Minibinder variants against a Bacteroidota cyclic nucleotide-binding domain

A phenylalanine in a helix near the N-terminus is the most distinctive residue of this site, which also includes an acidic helix and a stretch of strand. The target is a cyclic nucleotide-binding domain-containing protein from Bacteroidota, possibly just one domain of it, and the binder is a helical design of 65 residues.

Target sequence: MSESEFHIFYKHIANFSSITEEEFDDILPYFSKITFKKGEYLIKQGEKANQTYWVSKGLVVSNYTDKEGKEHIIQFANEGCWITDQQGFYNQTVAIFDIICLEQTQLISISFEDREKLCAAFSKMEHFFRKKANDSFVKQQRRLLTYMTNDATERFNLLIKEYPDLIQRISKKKLASYLGVSRETLSRLKK

Starting binder: SDEELRKTFAELTAAAHKAVKLFRGKVKQAEADGDAKALEFFKKKRLDAREMLALIRGDEFRAFQ

The predicted pose of the binder on its target:
Amino acid sequence: MSESEFHIFYKHIANFSSITEEEFDDILPYFSKITFKKGEYLIKQGEKANQTYWVSKGLVVSNYTDKEGKEHIIQFANEGCWITDQQGFYNQTVAIFDIICLEQTQLISISFEDREKLCAAFSKMEHFFRKKANDSFVKQQRRLLTYMTNDATERFNLLIKEYPDLIQRISKKKLASYLGVSRETLSRLKK
Amino acid sequence: SDEELRKTFAELTAAAHKAVKLFRGKVKQAEADGDAKALEFFKKKRLDAREMLALIRGDEFRAFQ
């Protein structure tokens, strides 16, 4: 029998803070469990982005549509990842991105307001979220470097390391878009 | 009304959270007693109560989207 979603979520938090099972019971009221269907939007560009999400099972993508209507894949999130529109969430402004389920997706969510209350009341959760933010920052810096050096091979290697099963779960079009390469170049990289 | 619905969700959340804490206490007692059957039973009930709590919060989220 597989582990329950909340036991997996507890372990995720406990990897970064010294939270006990007792303390986990006390923070549960701050979180919501919700399921989205394939193709549903967690966040729509131009609407409020008041939630951050932890993926329990499934796959989501963050997509920016520019003024010319061209789509740019910004981020993927699979099992164990947090995702939101960071500008919309942290600044409490409208979302820059669409965030869309590529599969039926089970999520644990928390609003900005509830996360602020949680962190004020529970220092171990503030520690947890700080650690997660630091990890995200390091990851995004590494990715940025691959664009600055025009190193699509390294971008591909970082992606596979982070998301080993992604290639089987998304279209070649989306993968090439994320990497900033043609589908022909992608085929050569997959060797 | 929205006010009535929010109050109802708050009451449901509080009741489900009480259930989580109750079953936590039952787990601790079963551990102290060395009662393996009771331990397994109340661990499951605690997990079920956690699930219910989170689903109530998820329904609230959907209701006010």

All structures and outcomes here are predictions from a model, and none has been checked by experiment. Each candidate is made from, and compared with, the parent sequence, meaning the best design up to that point.

1. L47→D replaces a leucine in binder helix 2, whose contacts are unknown because the starting design cannot be placed reliably on the target. The modelled interface improves. D47 rests against S4 in a target loop, and a small polar side chain probably suits that serine better than a hydrophobic one does. This candidate becomes the parent sequence.

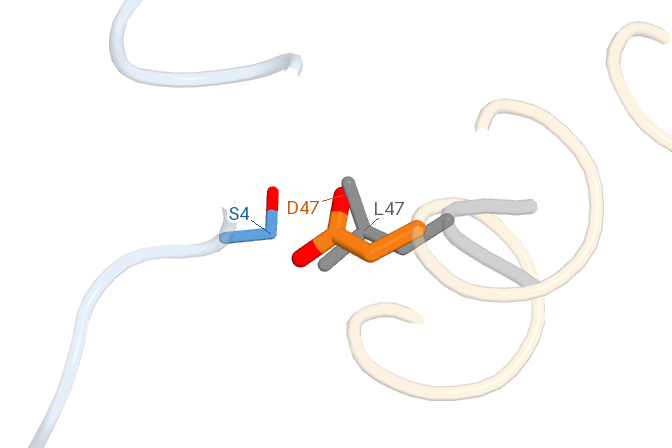
L47→D beside target S4, with the old side chain in gray, the new one in orange and the target residue in blue. In every panel, a dashed line is a polar contact in that particular model; the text goes by what most predictions agree on, which may be fewer bonds.

2. R50→K changes a helix 2 arginine that lies against target F6, F24 and L28 and forms salt bridges with E21 and D25. The modelled interface deteriorates sharply, leaving no reliable binding arrangement. Lysine keeps the charge, so the likely loss is arginine's longer reach and flat guanidinium group, which can cover hydrophobic side chains while engaging carboxylates. R50 stays.

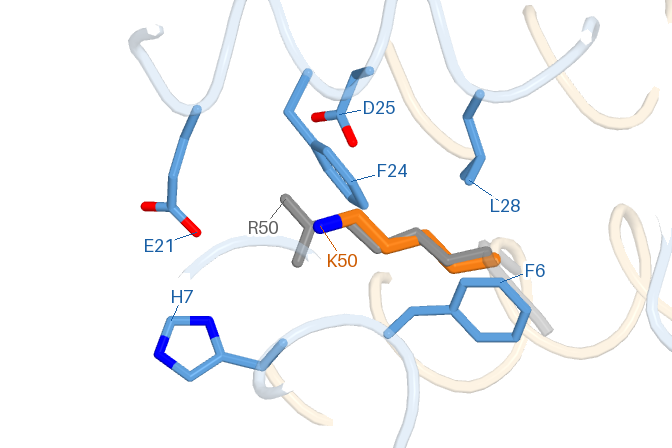
R50→K overlaid on the parent's pose, with target F6, H7, E21, F24, D25 and L28.

3. D59→A removes an acidic side chain from helix 2 that has no lasting contact with the target. With this replacement the modelled interface improves. A59 finds no partner either, but binder R62 now donates a hydrogen bond to the backbone of target T35, lies against F36 and pairs with E40. The effect seems indirect: alanine may stabilize the helix, or removing the charge may free R62. A59 is carried forward.

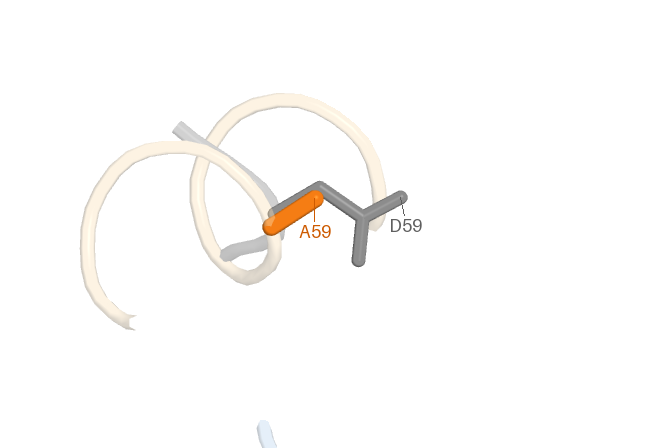
D59→A, with no target residue near enough to draw.

4. G58→Q adds a side chain where a helix 2 glycine only grazes target S32, K33 and I34. The modelled interface deteriorates. Q58 meets target I34 and binder T13 reaches P29, but binder R46, D47 and R50 lose their respective contacts with target E21, S4 and F24. There is probably little room beside the strand, so the added bulk shifts the binder. The parent sequence keeps G58.

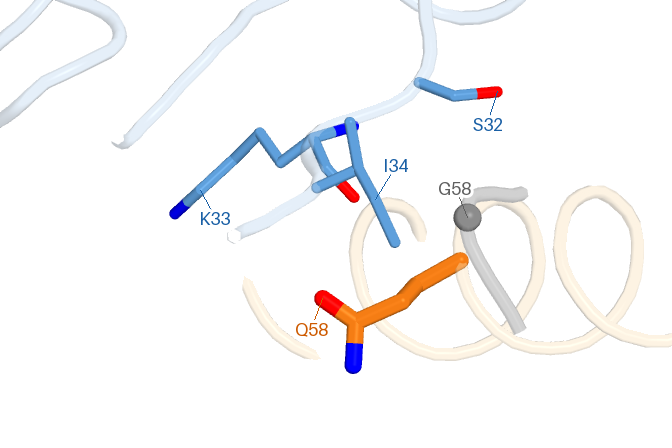
G58→Q beside target S32, K33 and I34.

5. H17→E alters a helix 1 histidine that hydrogen-bonds to the backbone of target D25 and sits against P29. A large deterioration of the modelled interface follows, and the binder can no longer be placed with confidence. A charged glutamate cannot donate a hydrogen bond to a backbone carbonyl, has no ring to lay on the proline, and is probably repelled by target D25 and D26. H17 is retained.

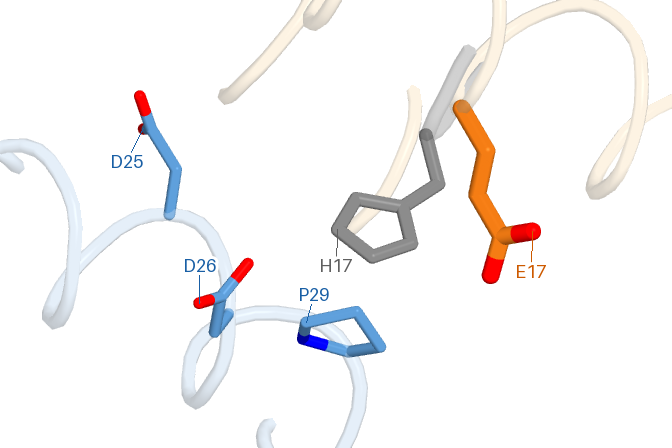
H17→E with target D25, D26 and P29.

6. G58→S puts a small polar residue in place of the glycine that skims target S32, K33 and I34. Here the modelled interface deteriorates. S58 hydrogen-bonds to the backbone of target K33, while binder R57 bonds to the Y30 backbone and touches F31. However, binder R46, D47 and R50 lose the same contacts as with glutamine. Even a small side chain appears to displace the helix, at a cost the new hydrogen bonds do not repay. G58 stays.

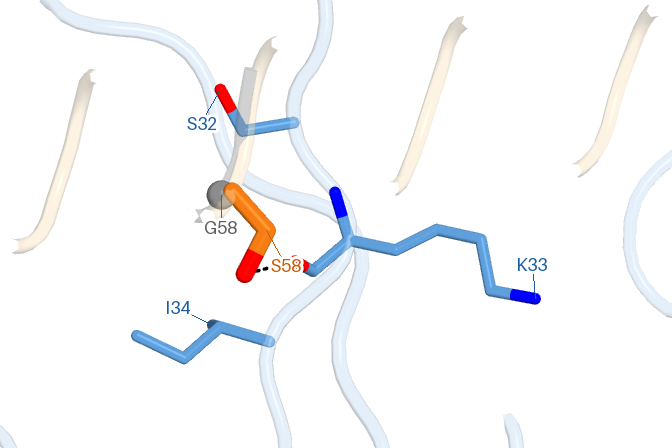
G58→S beside target S32, K33 and I34.

7. A54→L enlarges a helix 2 alanine that touches target F6 and K33 and shares a backbone-to-backbone hydrogen bond with K33. The modelled interface improves greatly. L54 keeps those interactions and also reaches target L28, F31, S32 and I108, apparently filling a largely hydrophobic pocket that alanine leaves partly empty. This seems to outweigh the loss of binder D47's packing against target S4 and of binder R62's contacts with F36 and E40. L54 joins the parent sequence.

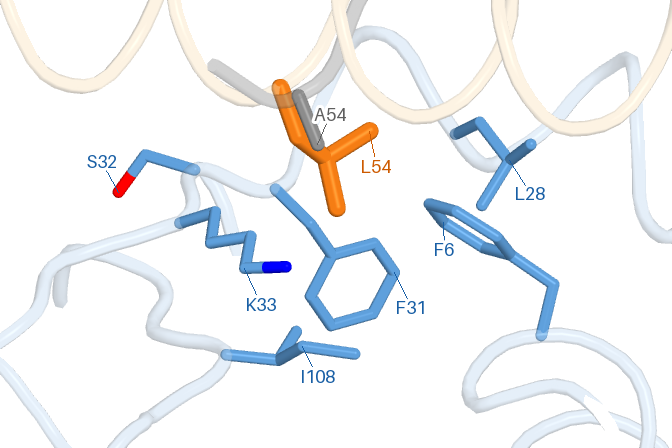
A54→L among target F6, L28, F31, S32, K33 and I108.

8. L55→R introduces a positive charge at a helix 2 leucine that leans on target K33. The modelled interface is essentially unchanged. R55 still touches K33 and adds a hydrogen bond to target T35, while binder R24 gains a salt bridge with target D26. Repulsion between R55 and the lysine may cancel these gains. The replacement is not kept.

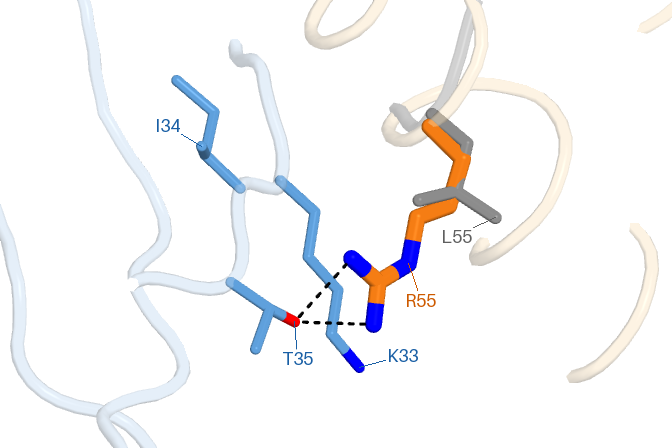
L55→R with target K33, I34 and T35.

9. R24→E reverses the charge of a helix 1 arginine that lies along target E22 and D25, hydrogen-bonding to the E22 backbone and forming a salt bridge with D25. The modelled interface deteriorates. E24 sits close to the carboxylates of target E21 and D25, and repulsion is the likely cause, despite a new salt bridge from binder K21 to target D26. R24 remains.

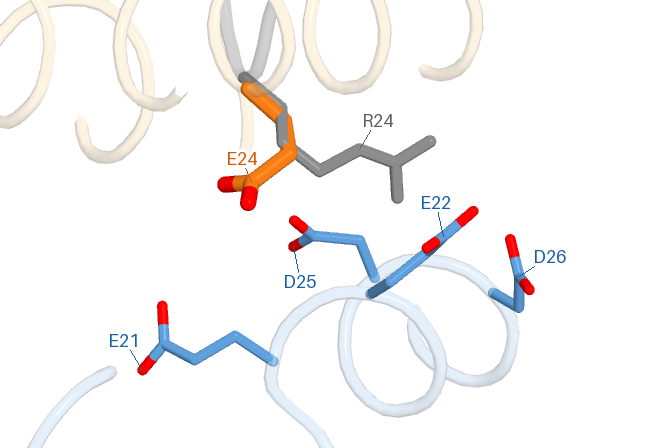
R24→E with target E21, E22, D25 and D26.

10. G25→E replaces a helix 1 glycine that makes no persistent contact with the target. The modelled interface holds about level. E25 does not engage the target either, which suggests that the position lies outside the binding face. The parent sequence is left as it is.

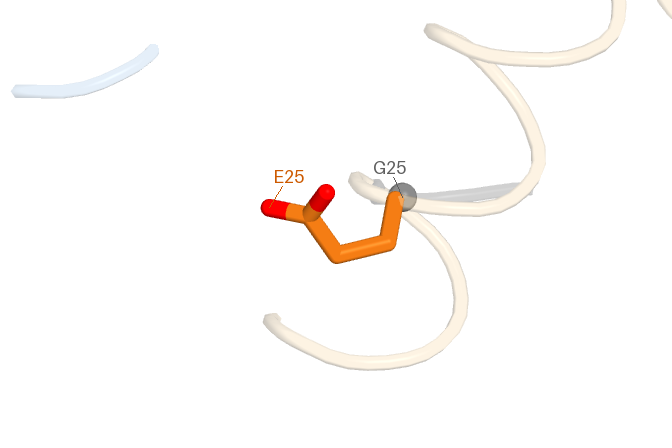
G25→E, with no target residue within drawing range.

11. R24→Y puts an aromatic ring in place of the arginine that contacts target E22 and D25. No clear change appears in the modelled interface. Y24 lies against E22 alone. Binder K21 and R46 gain salt bridges with target D26 and D25, respectively, and binder R57 touches P29, while binder K28 loses target E22 and binder F61 loses I34. Set beside the glutamate result, this suggests that avoiding negative charge at position 24 matters more than keeping its salt bridge. R24 stays.

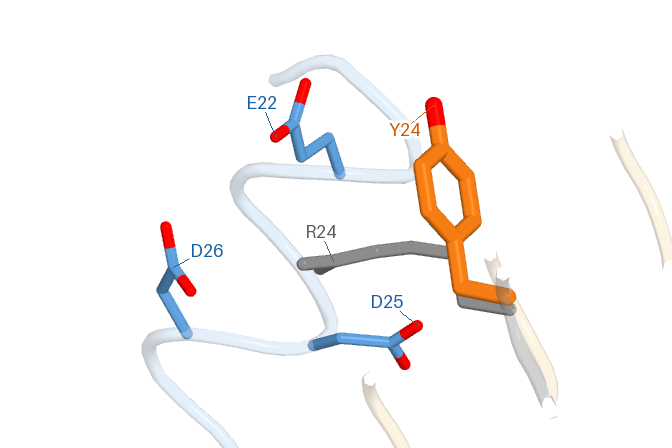
R24→Y with target E22, D25 and D26.

12. K28→G removes a helix 1 lysine that forms a salt bridge with target E22. The modelled interface stays much the same. G28 has no lasting target contact, binder R57 gains target P29, and binder F61 parts from I34. The salt bridge probably contributes little, as is common for ion pairs exposed to water. The parent sequence keeps K28.

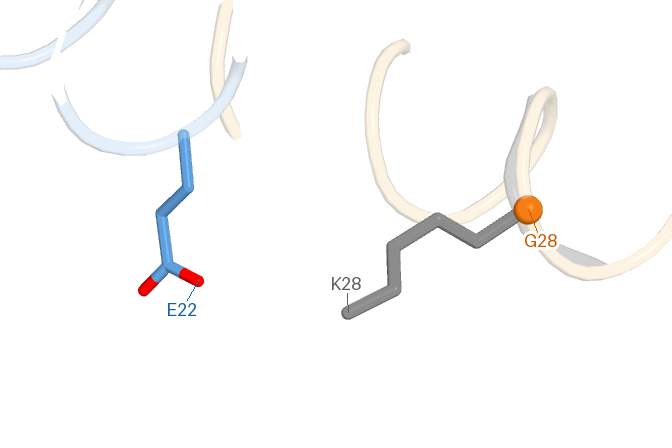
K28→G beside target E22.

13. F61→R exchanges a helix 2 phenylalanine that rests on target I34 and Q51. The modelled interface neither improves nor deteriorates appreciably. R61 instead hydrogen-bonds to target S32 and forms a salt bridge with D114, apparently trading packing for polar interactions of similar value. F61 is retained.

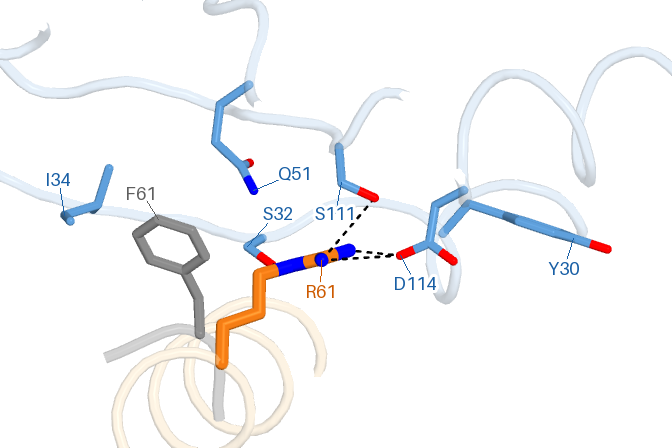
F61→R with target Y30, S32, I34, Q51, S111 and D114.

14. L53→W enlarges a helix 2 leucine that sits against target L28 and P29. The modelled interface deteriorates severely, and no dependable placement of the binder emerges. The rigid indole is probably too large for the space against the target helix. L53 stays.

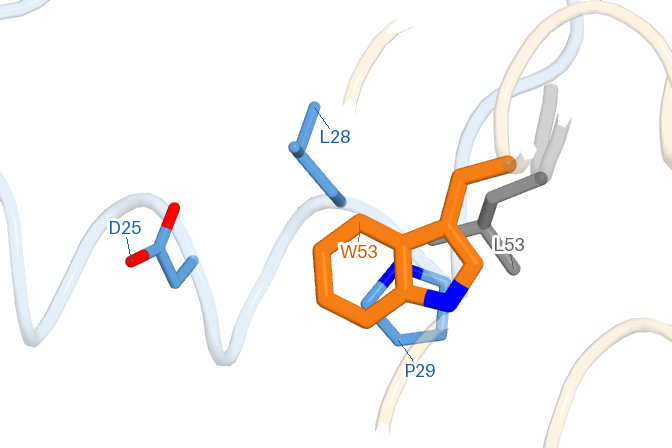
L53→W with target D25, L28 and P29.

15. L53→F places a smaller aromatic ring at the same leucine, facing target L28 and P29. Again the modelled interface deteriorates sharply. F53 still touches these residues, but binder D47 loses its hydrogen bond to target S4, R50 leaves target F24, and E51 shifts its packing from target F6 to K33. Binder R62 regains target F36 and E40. The ring may push helix 2 out of position, although the contacts do not fully explain so large an effect. The replacement is dropped.

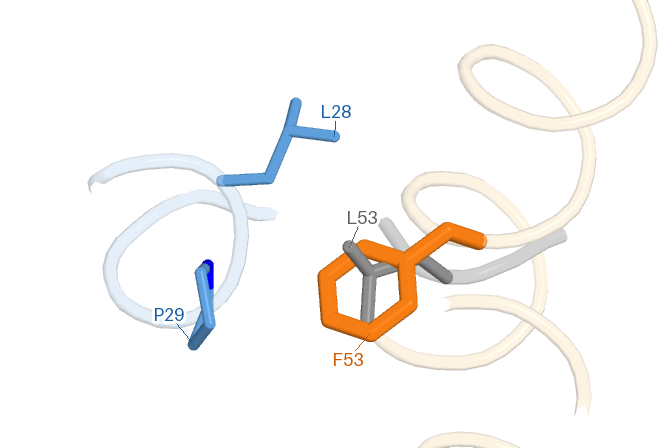
L53→F with target L28 and P29.

The best design overall is candidate 7, which carries L47→D + A54→L + D59→A. Its interface is predicted with confidence and ranks far above that of the start.

Final binder: SDEELRKTFAELTAAAHKAVKLFRGKVKQAEADGDAKALEFFKKKRDDAREMLLLIRGAEFRAFQ

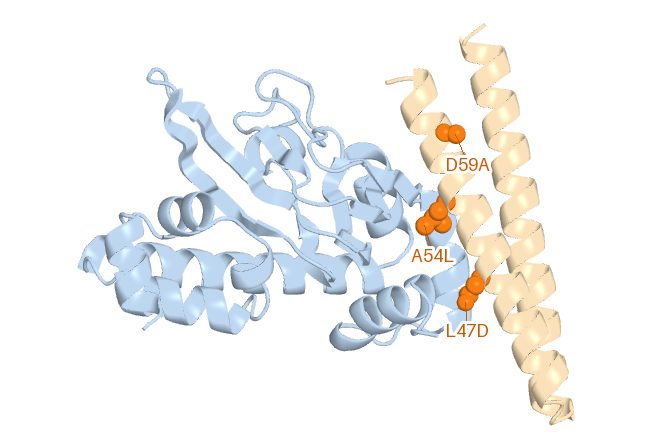
The whole final complex, with the target in pale blue, the binder in pale orange and the side chains of L47→D + A54→L + D59→A as orange spheres.

The predictions favor a binder whose second helix covers the hydrophobic patch around target F6 and L28 with closely fitted side chains. On the binder, that means leucine rather than alanine at 54 to reach target F31 and I108, leucine at 53 against L28 and P29, and arginine at 50 to combine packing with a salt bridge to D25. Aspartate is preferred to leucine at 47, where it hydrogen-bonds to target S4. Glycine suits position 58 beside the strand, and alanine is preferred to aspartate at 59.

On binder helix 1, the predictions favor histidine at 17 and a non-acidic residue, such as arginine or tyrosine, at 24, both facing the target's acidic helix. Binder positions 25, 28, 55 and 61 tolerate the replacements tried, without gain. The modelled choices to avoid are glutamate at 17 or 24, lysine at 50, aromatic rings at 53 and an added side chain at 58.